User: How can a binder cover a surface where greasy helical patches sit among charged side chains and exposed loop backbone? The target is MarR, a DNA-binding transcriptional repressor from Dermatophilus congolensis.

Target sequence: MTRTRLEEQVRSEEQPVERTVDDALIRILRAMSRESTRRSRCAGMRPALSNTDVWLLGFIHEHENVRPTDLASWQDVDKSTITMQLKRLVAAGLVKRVASPRDRRSINVTLTVKGKAALANVHEQGIGFLADLLSTWSVEDRGELARSISRLADVMEARVAPVRDGCDAA

Starting minibinder: SSSSEADAEESARMFARLERRFFDLRAEYNRVRRSGDDSPATRRRLRELEVAIIKALLKALRFGLIMFYYS

Here is the predicted structure of the unmutated complex.
């Protein structure tokens, strides 16, 4: 019973639609990889921040009570690496260290006003890029994409979210 | 500049590492699934791999989007 039911569910989830979605995601990853290689060869127009810096700023912006060890674990780097990265971001005025509200011996990191502005500028550039990329799409088709990909993101984020107090599903 | 080139090469290496992690986890998931073992330990392993795959995908996509948007 349980085994047969699981096998049926697996077959159902391998419908042509799911294969189309998986293929599209893999093709997107490959396109990102090719673009990354192309840009490393054309490094004459460098932004003020590295892509890694923007990546760290994004994580700090999206999470509460971020500790340097959280960044190291998330990035899968050692302590010396995150120390150097944070020193650079603090020196640039993008990040500041703050005492944890619940434990003053613990140090959190957060974005400054300048850090939030830098991240917003990158986001605005991304919006412009997407507008150009999708310029031949109808308003309806762009709306459907936005809704569907947002729902997928929600499902994925919920699956990986940390278990909260009480461990009861909401 | 050499600093600009070093940053671009670092970004390319980072994305390659994130992408490889995602595909390695997918391959491991498929190997475990195809073994046909239905034990509780194997079911737990598959659930753990599923979460790891999603995390790896989200990391790679986030970094990849930054490369597209910012560079």

Advisor: It has to bury the nonpolar groups while giving the polar ones partners. This binder lays two helices across target Leu29, Met32, Trp55, Phe129 and Met156, with salt bridges to target Asp22, Arg46 and Arg159, among others. All structures and binding changes described here are computed predictions, not measurements.

User: With the starting design as the current lead, what does Arg17His/Glu19Ile do?

Advisor: The design ranks about the same. Binder Arg17 has a salt bridge to target Asp76 and a hydrogen bond to the Gln75 backbone; histidine makes only a hydrogen bond to Asp76. Binder Ile19 settles against target Leu29, possibly offsetting that loss.

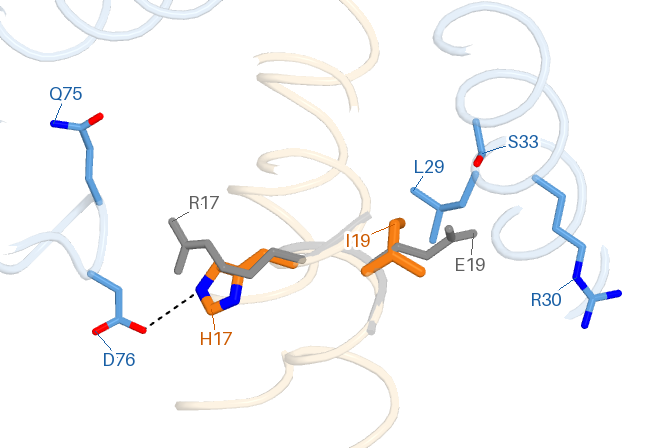
Arg17His/Glu19Ile near target Leu29, Gln75 and Asp76, with old side chains gray, new ones orange and target residues blue. Throughout, dashed lines are the polar contacts of just the one model drawn; the text follows the consensus of the predictions, so the two can differ.

User: What about Ile66His?

Advisor: The modelled interface holds level. Isoleucine touches target Asn51, Val54 and Trp55, whereas the more polar histidine keeps only Val54. Elsewhere, binder Ser11 and Tyr70 lose hydrogen bonds, while new links form to target Arg88 and Ser33.

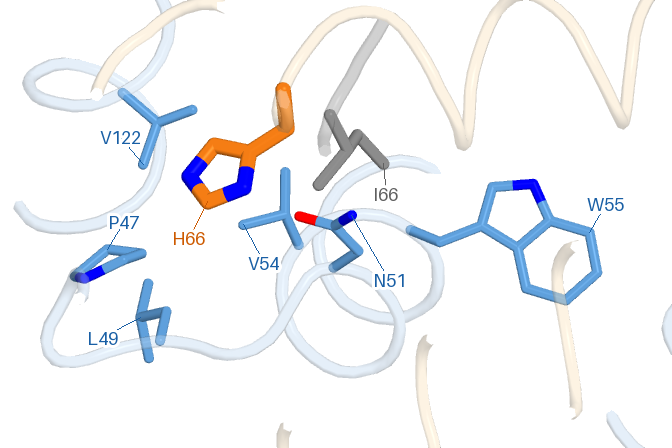
Ile66His beside target Asn51, Val54 and Trp55.

User: And Ser4Lys?

Advisor: The ranking hardly moves. Lysine rests against target Arg46 as serine does, with no evident penalty for the like charges.

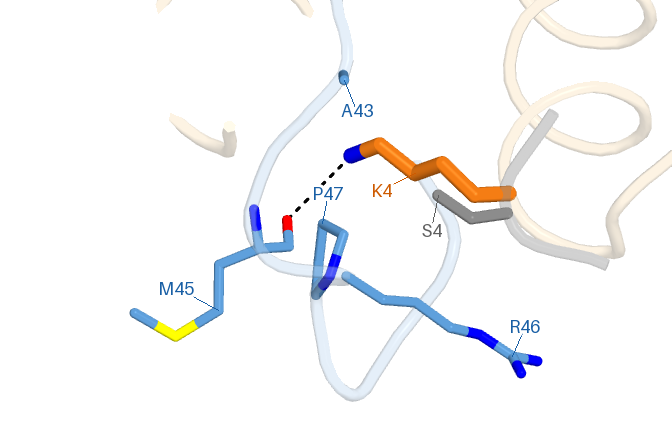
Ser4Lys near target Arg46 and Pro47.

User: How does Ser4Ala/Val51Pro fare?

Advisor: It ranks alongside the current lead. Alanine keeps the contact with target Arg46, and proline the one with target Val160. Proline often disrupts helices, but seems tolerated here in the binder's second helix.

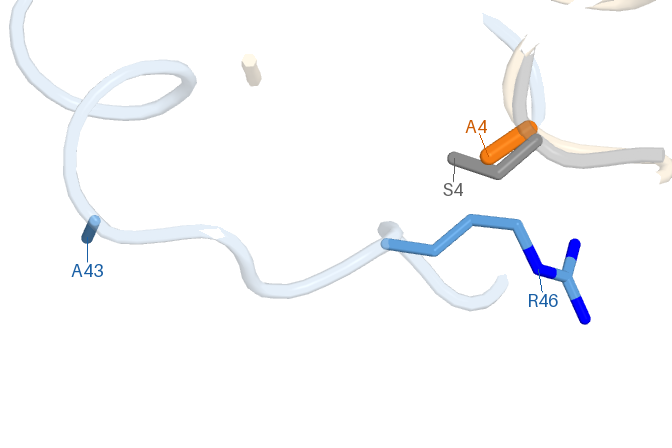
Ser4Ala beside target Ala43 and Arg46.

User: What happens with Glu9Lys/Ser11Asn?

Advisor: There is no clear change. Binder Asn11 still touches target Asn51 but lacks serine's hydrogen bond, and binder Lys9 only grazes target Ser40. New hydrogen bonds elsewhere, to target Ser33 and Arg39, may compensate.

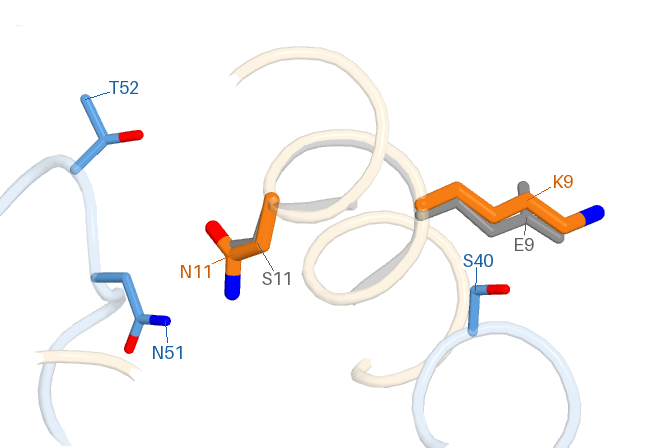
Glu9Lys/Ser11Asn near target Ser40, Asn51 and Thr52.

User: What does Ala8Phe do?

Advisor: The design stays level. The ring, on the binder's first helix, meets target Ser40 just as alanine does, so the extra bulk finds no new partner. Binder Phe22 also picks up target Ile26.

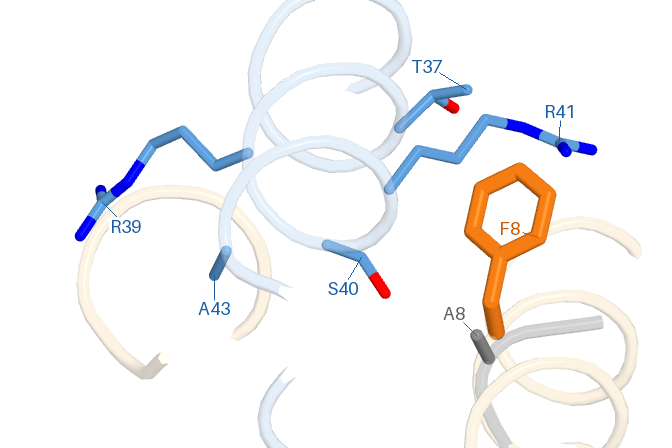
Ala8Phe beside target Arg39, Ser40 and Arg41.

User: And Ile66Phe?

Advisor: It ranks neither higher nor lower. Phenylalanine keeps target Val54 and Trp55 but leaves Asn51, which also loses its hydrogen bond with binder Ser11. Contacts appear at target Ile26 and Ser33. Taken with histidine, this suggests binder position 66 accepts varied shapes.

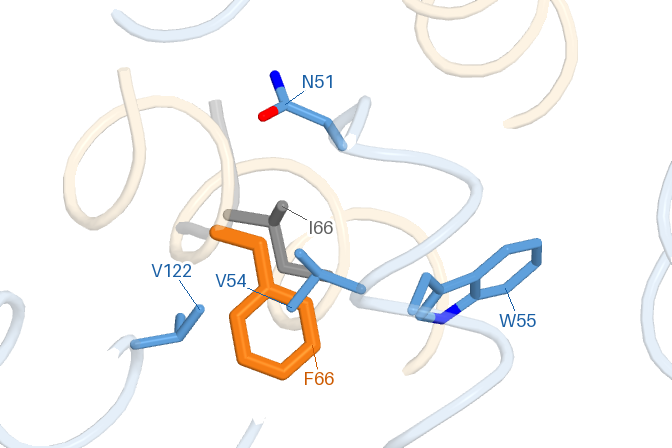
Ile66Phe among target Asn51, Val54 and Trp55.

User: How about Ala8Gly/Tyr69Met?

Advisor: The modelled interface is comparable. Glycine largely gives up target Ser40, while methionine covers target Gly126, Phe129 and Leu130 as tyrosine does. That patch apparently does not require an aromatic partner.

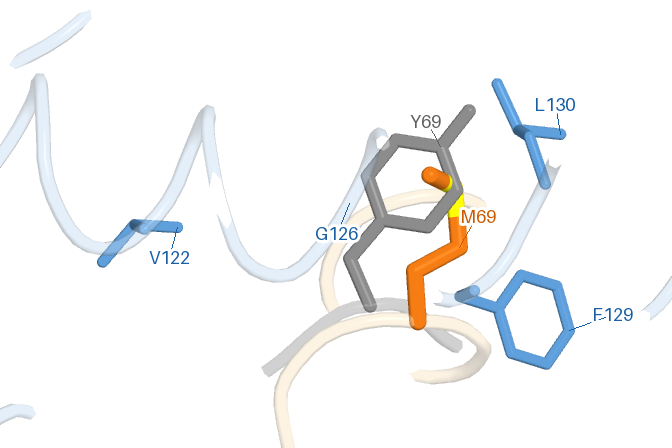
Tyr69Met against target Gly126, Phe129 and Leu130.

User: What comes of Asp7Asn/Met14Gln?

Advisor: The rank is essentially unchanged. Neutralizing binder Asp7 removes its salt bridge with target Arg46, and glutamine, similar in length to methionine, still lies on target Trp55.

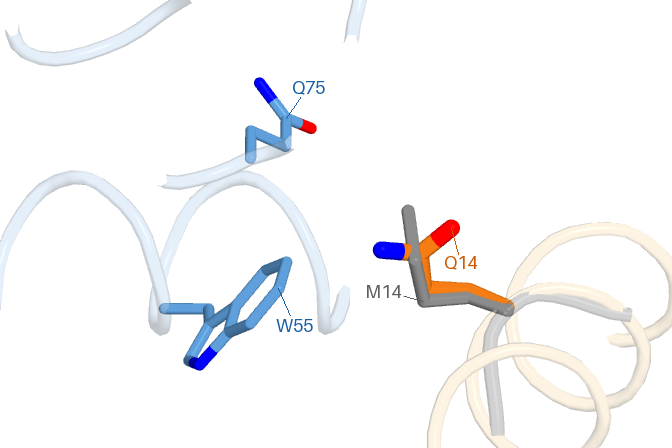
Met14Gln near target Trp55 and Gln75.

User: And Asp7Ser/Ser71Gly?

Advisor: This is also roughly a tie. The bridge to target Arg46 goes again, the binder's last residue loosens from target Arg39, and binder Tyr70 loses its hydrogen bond to the target Leu49 backbone. The bridge looks dispensable, perhaps because water competes for those charges.

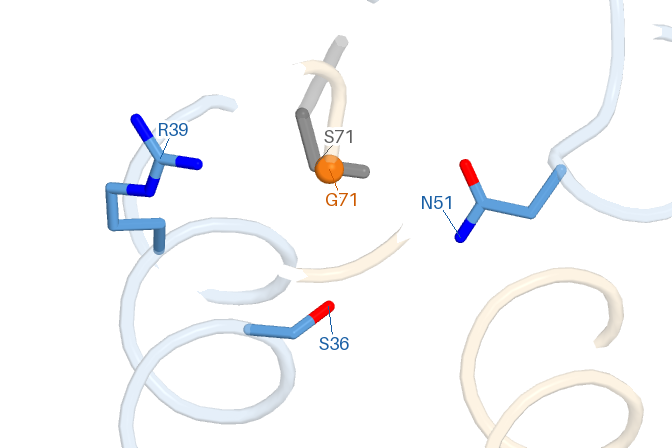
Ser71Gly near target Ser36, Arg39 and Asn51.

User: What does Leu61Gly do?

Advisor: It ranks about the same, so the starting design remains the current lead. Leucine nestles against target Leu29 and Met32, while glycine scarcely reaches Met32. The contacts do not explain why losing this hydrophobic packing is tolerated.

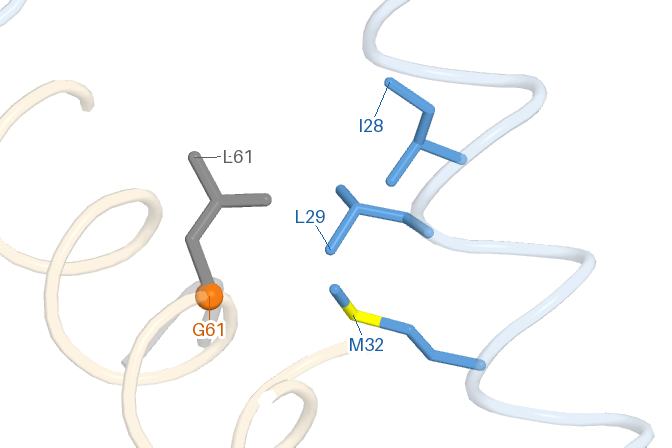
Leu61Gly beside target Ile28, Leu29 and Met32.

User: How does Phe68Met fare?

Advisor: The modelled interface improves, and this design becomes the current lead. Near the end of the binder's second helix, methionine keeps target Met32, Glu35 and Phe129 but drops Ala31, and binder Met67 leaves target Asn51. With no partner added, a plausible inference is that a flexible chain fits this spot more comfortably than a rigid ring.

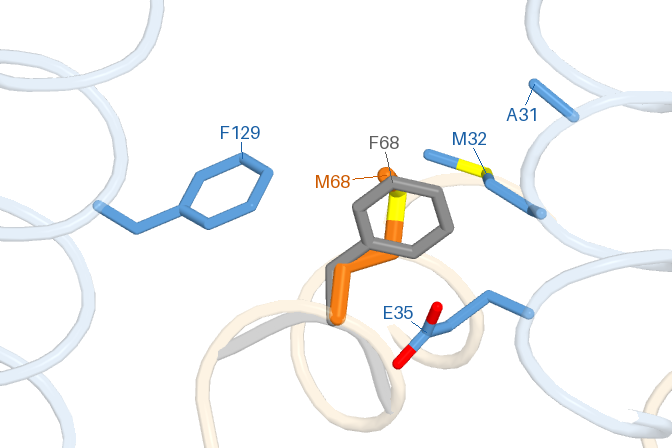
Phe68Met among target Ala31, Met32, Glu35 and Phe129.

User: With Met68 carried forward, what does Ser3Pro do?

Advisor: The ranking stays put. Serine, near the binder's amino terminus, only brushes target Arg46, and proline has no lasting contact, so little seems at stake.

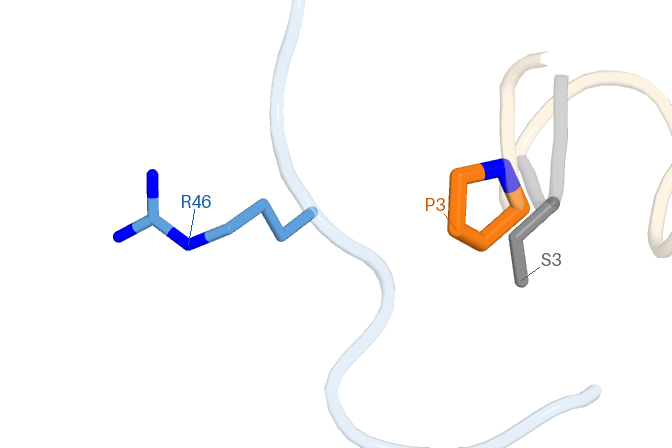
Ser3Pro near target Arg46.

User: And Leu18Met/Lys55Glu?

Advisor: The design is on a par with the current lead. Binder Met18 stays on target Trp55, and binder Met14 gains target Thr52. Binder Glu55 touches target Val160 as lysine does, suggesting that this contact is indifferent to the sign of the charge.

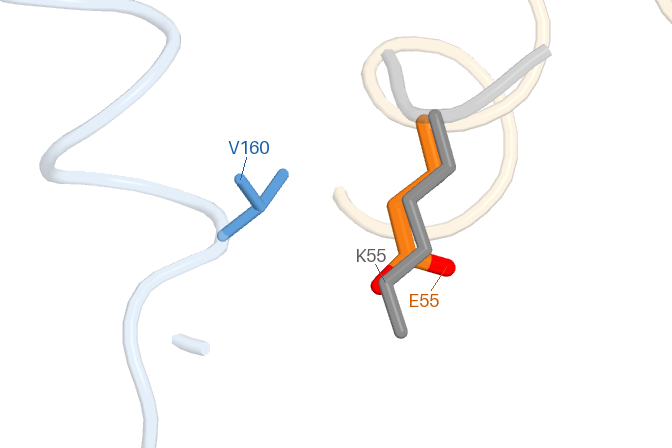
Lys55Glu beside target Val160.

User: What happens with Arg26Phe/Ser71Trp?

Advisor: The modelled interface deteriorates sharply, and neither edit is kept. Phenylalanine cannot replace arginine's salt bridge to target Asp22. Tryptophan presses on target Arg39, which serine only skims in the current lead. Binder Val51 also loses target Val160, though binder Tyr70 gains a hydrogen bond to the target Ala48 backbone. The lost charge pair, the bulk at the tail, or both could be responsible.

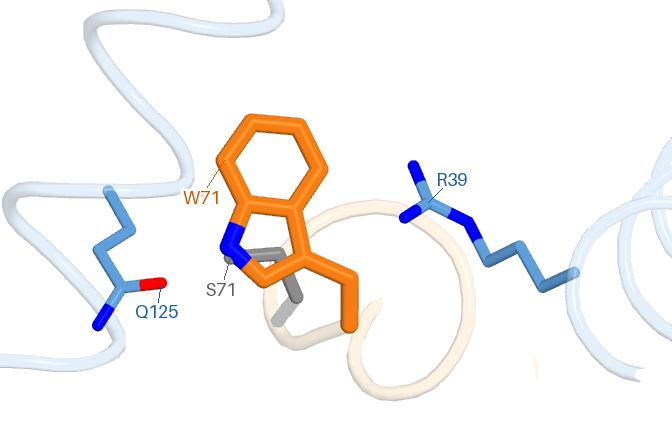
Ser71Trp near target Arg39 and Gln125.

User: What about Tyr69Val/Tyr70Asn?

Advisor: It ranks about level, so the current lead stands. Valine keeps target Gly126 and Phe129 and trades Leu130 for Gln125. Asparagine gives up tyrosine's packing on target Leu49, Val54 and Val122 and its backbone link to Arg39. It retains target Pro47 and the hydrogen bond to the Leu49 backbone, and adds one to Asn51, so a polar gain may balance the losses.

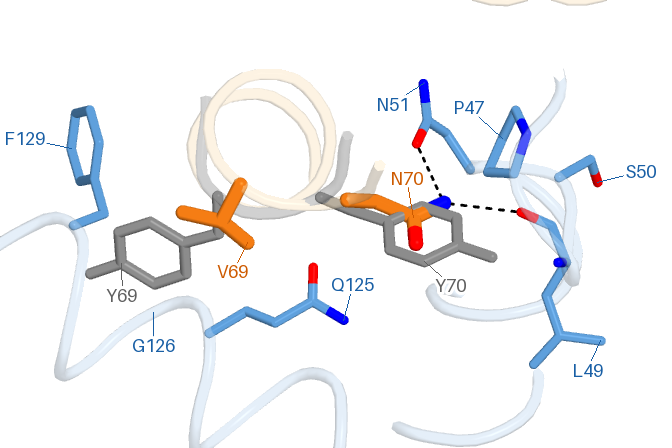
Tyr69Val/Tyr70Asn near target Pro47, Leu49, Asn51 and Phe129.

User: And Leu65Phe/Tyr70Asn?

Advisor: This design ranks higher and becomes the current lead. Binder Leu65 touches target Met32, whereas phenylalanine reaches target Phe129 and Leu130, a nonpolar patch suited to a ring. Binder Tyr69 shifts from target Leu130 to Val122 and Gln125.

Binder Asn70 again hydrogen-bonds to target Asn51 and the Leu49 backbone, this time keeping Val122 and the link to Arg39 as well as Pro47. Since Tyr70Asn gives no gain alongside Tyr69Val, the new ring may matter, but neither edit is tested alone.

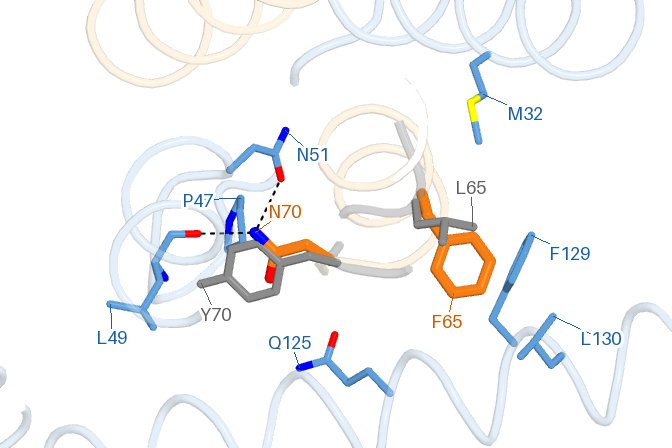
Leu65Phe/Tyr70Asn among target Met32, Leu49, Asn51, Phe129 and Leu130.

User: Which design is best overall?

Advisor: The one carrying Leu65Phe/Phe68Met/Tyr70Asn. It ranks far higher than the start, and its interface is predicted with confidence.

Final sequence: SSSSEADAEESARMFARLERRFFDLRAEYNRVRRSGDDSPATRRRLRELEVAIIKALLKALRFGFIMMYNS

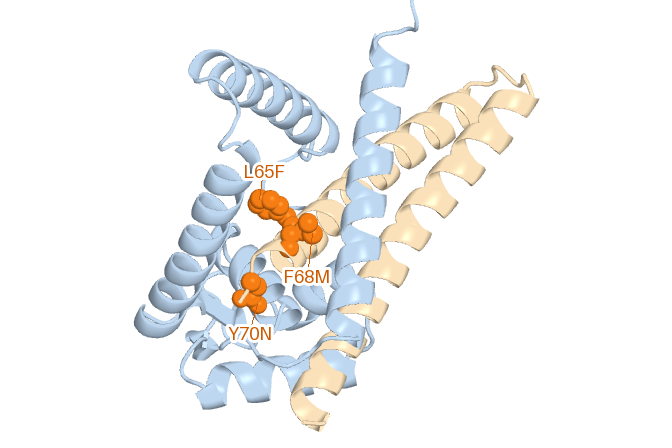
The final complex, with the target pale blue, the binder pale orange and the Leu65Phe/Phe68Met/Tyr70Asn side chains as orange spheres.

User: So what does this target want from a binder?

Advisor: The predictions favor a careful fit where the binder's second helix ends: flexible methionine at 68 against target Met32 and Phe129, and an aromatic ring at 65 on target Phe129 and Leu130, combined with a small amide at 70 that bonds to target Asn51 and the Leu49 backbone.

Nonpolar side chains carry much of the remaining modelled interface. Binder Phe15, Phe22 and Phe23 cover the target helix around Leu29, binder Met14, Leu18 and Phe63 surround target Trp55, and binder Ile54, Leu57 and Leu58 meet target Met156. Most are never edited, so their importance is inferred from contacts, as is that of the salt bridges from binder Glu50 and Arg62. Binder positions 4, 7, 8, 66 and 69 tolerate varied replacements without gain.

The change to avoid is losing binder Arg26, the partner of target Asp22, while adding bulk at binder position 71. Until those effects are separated, the predictions favor keeping arginine at 26 and a small residue at the tail.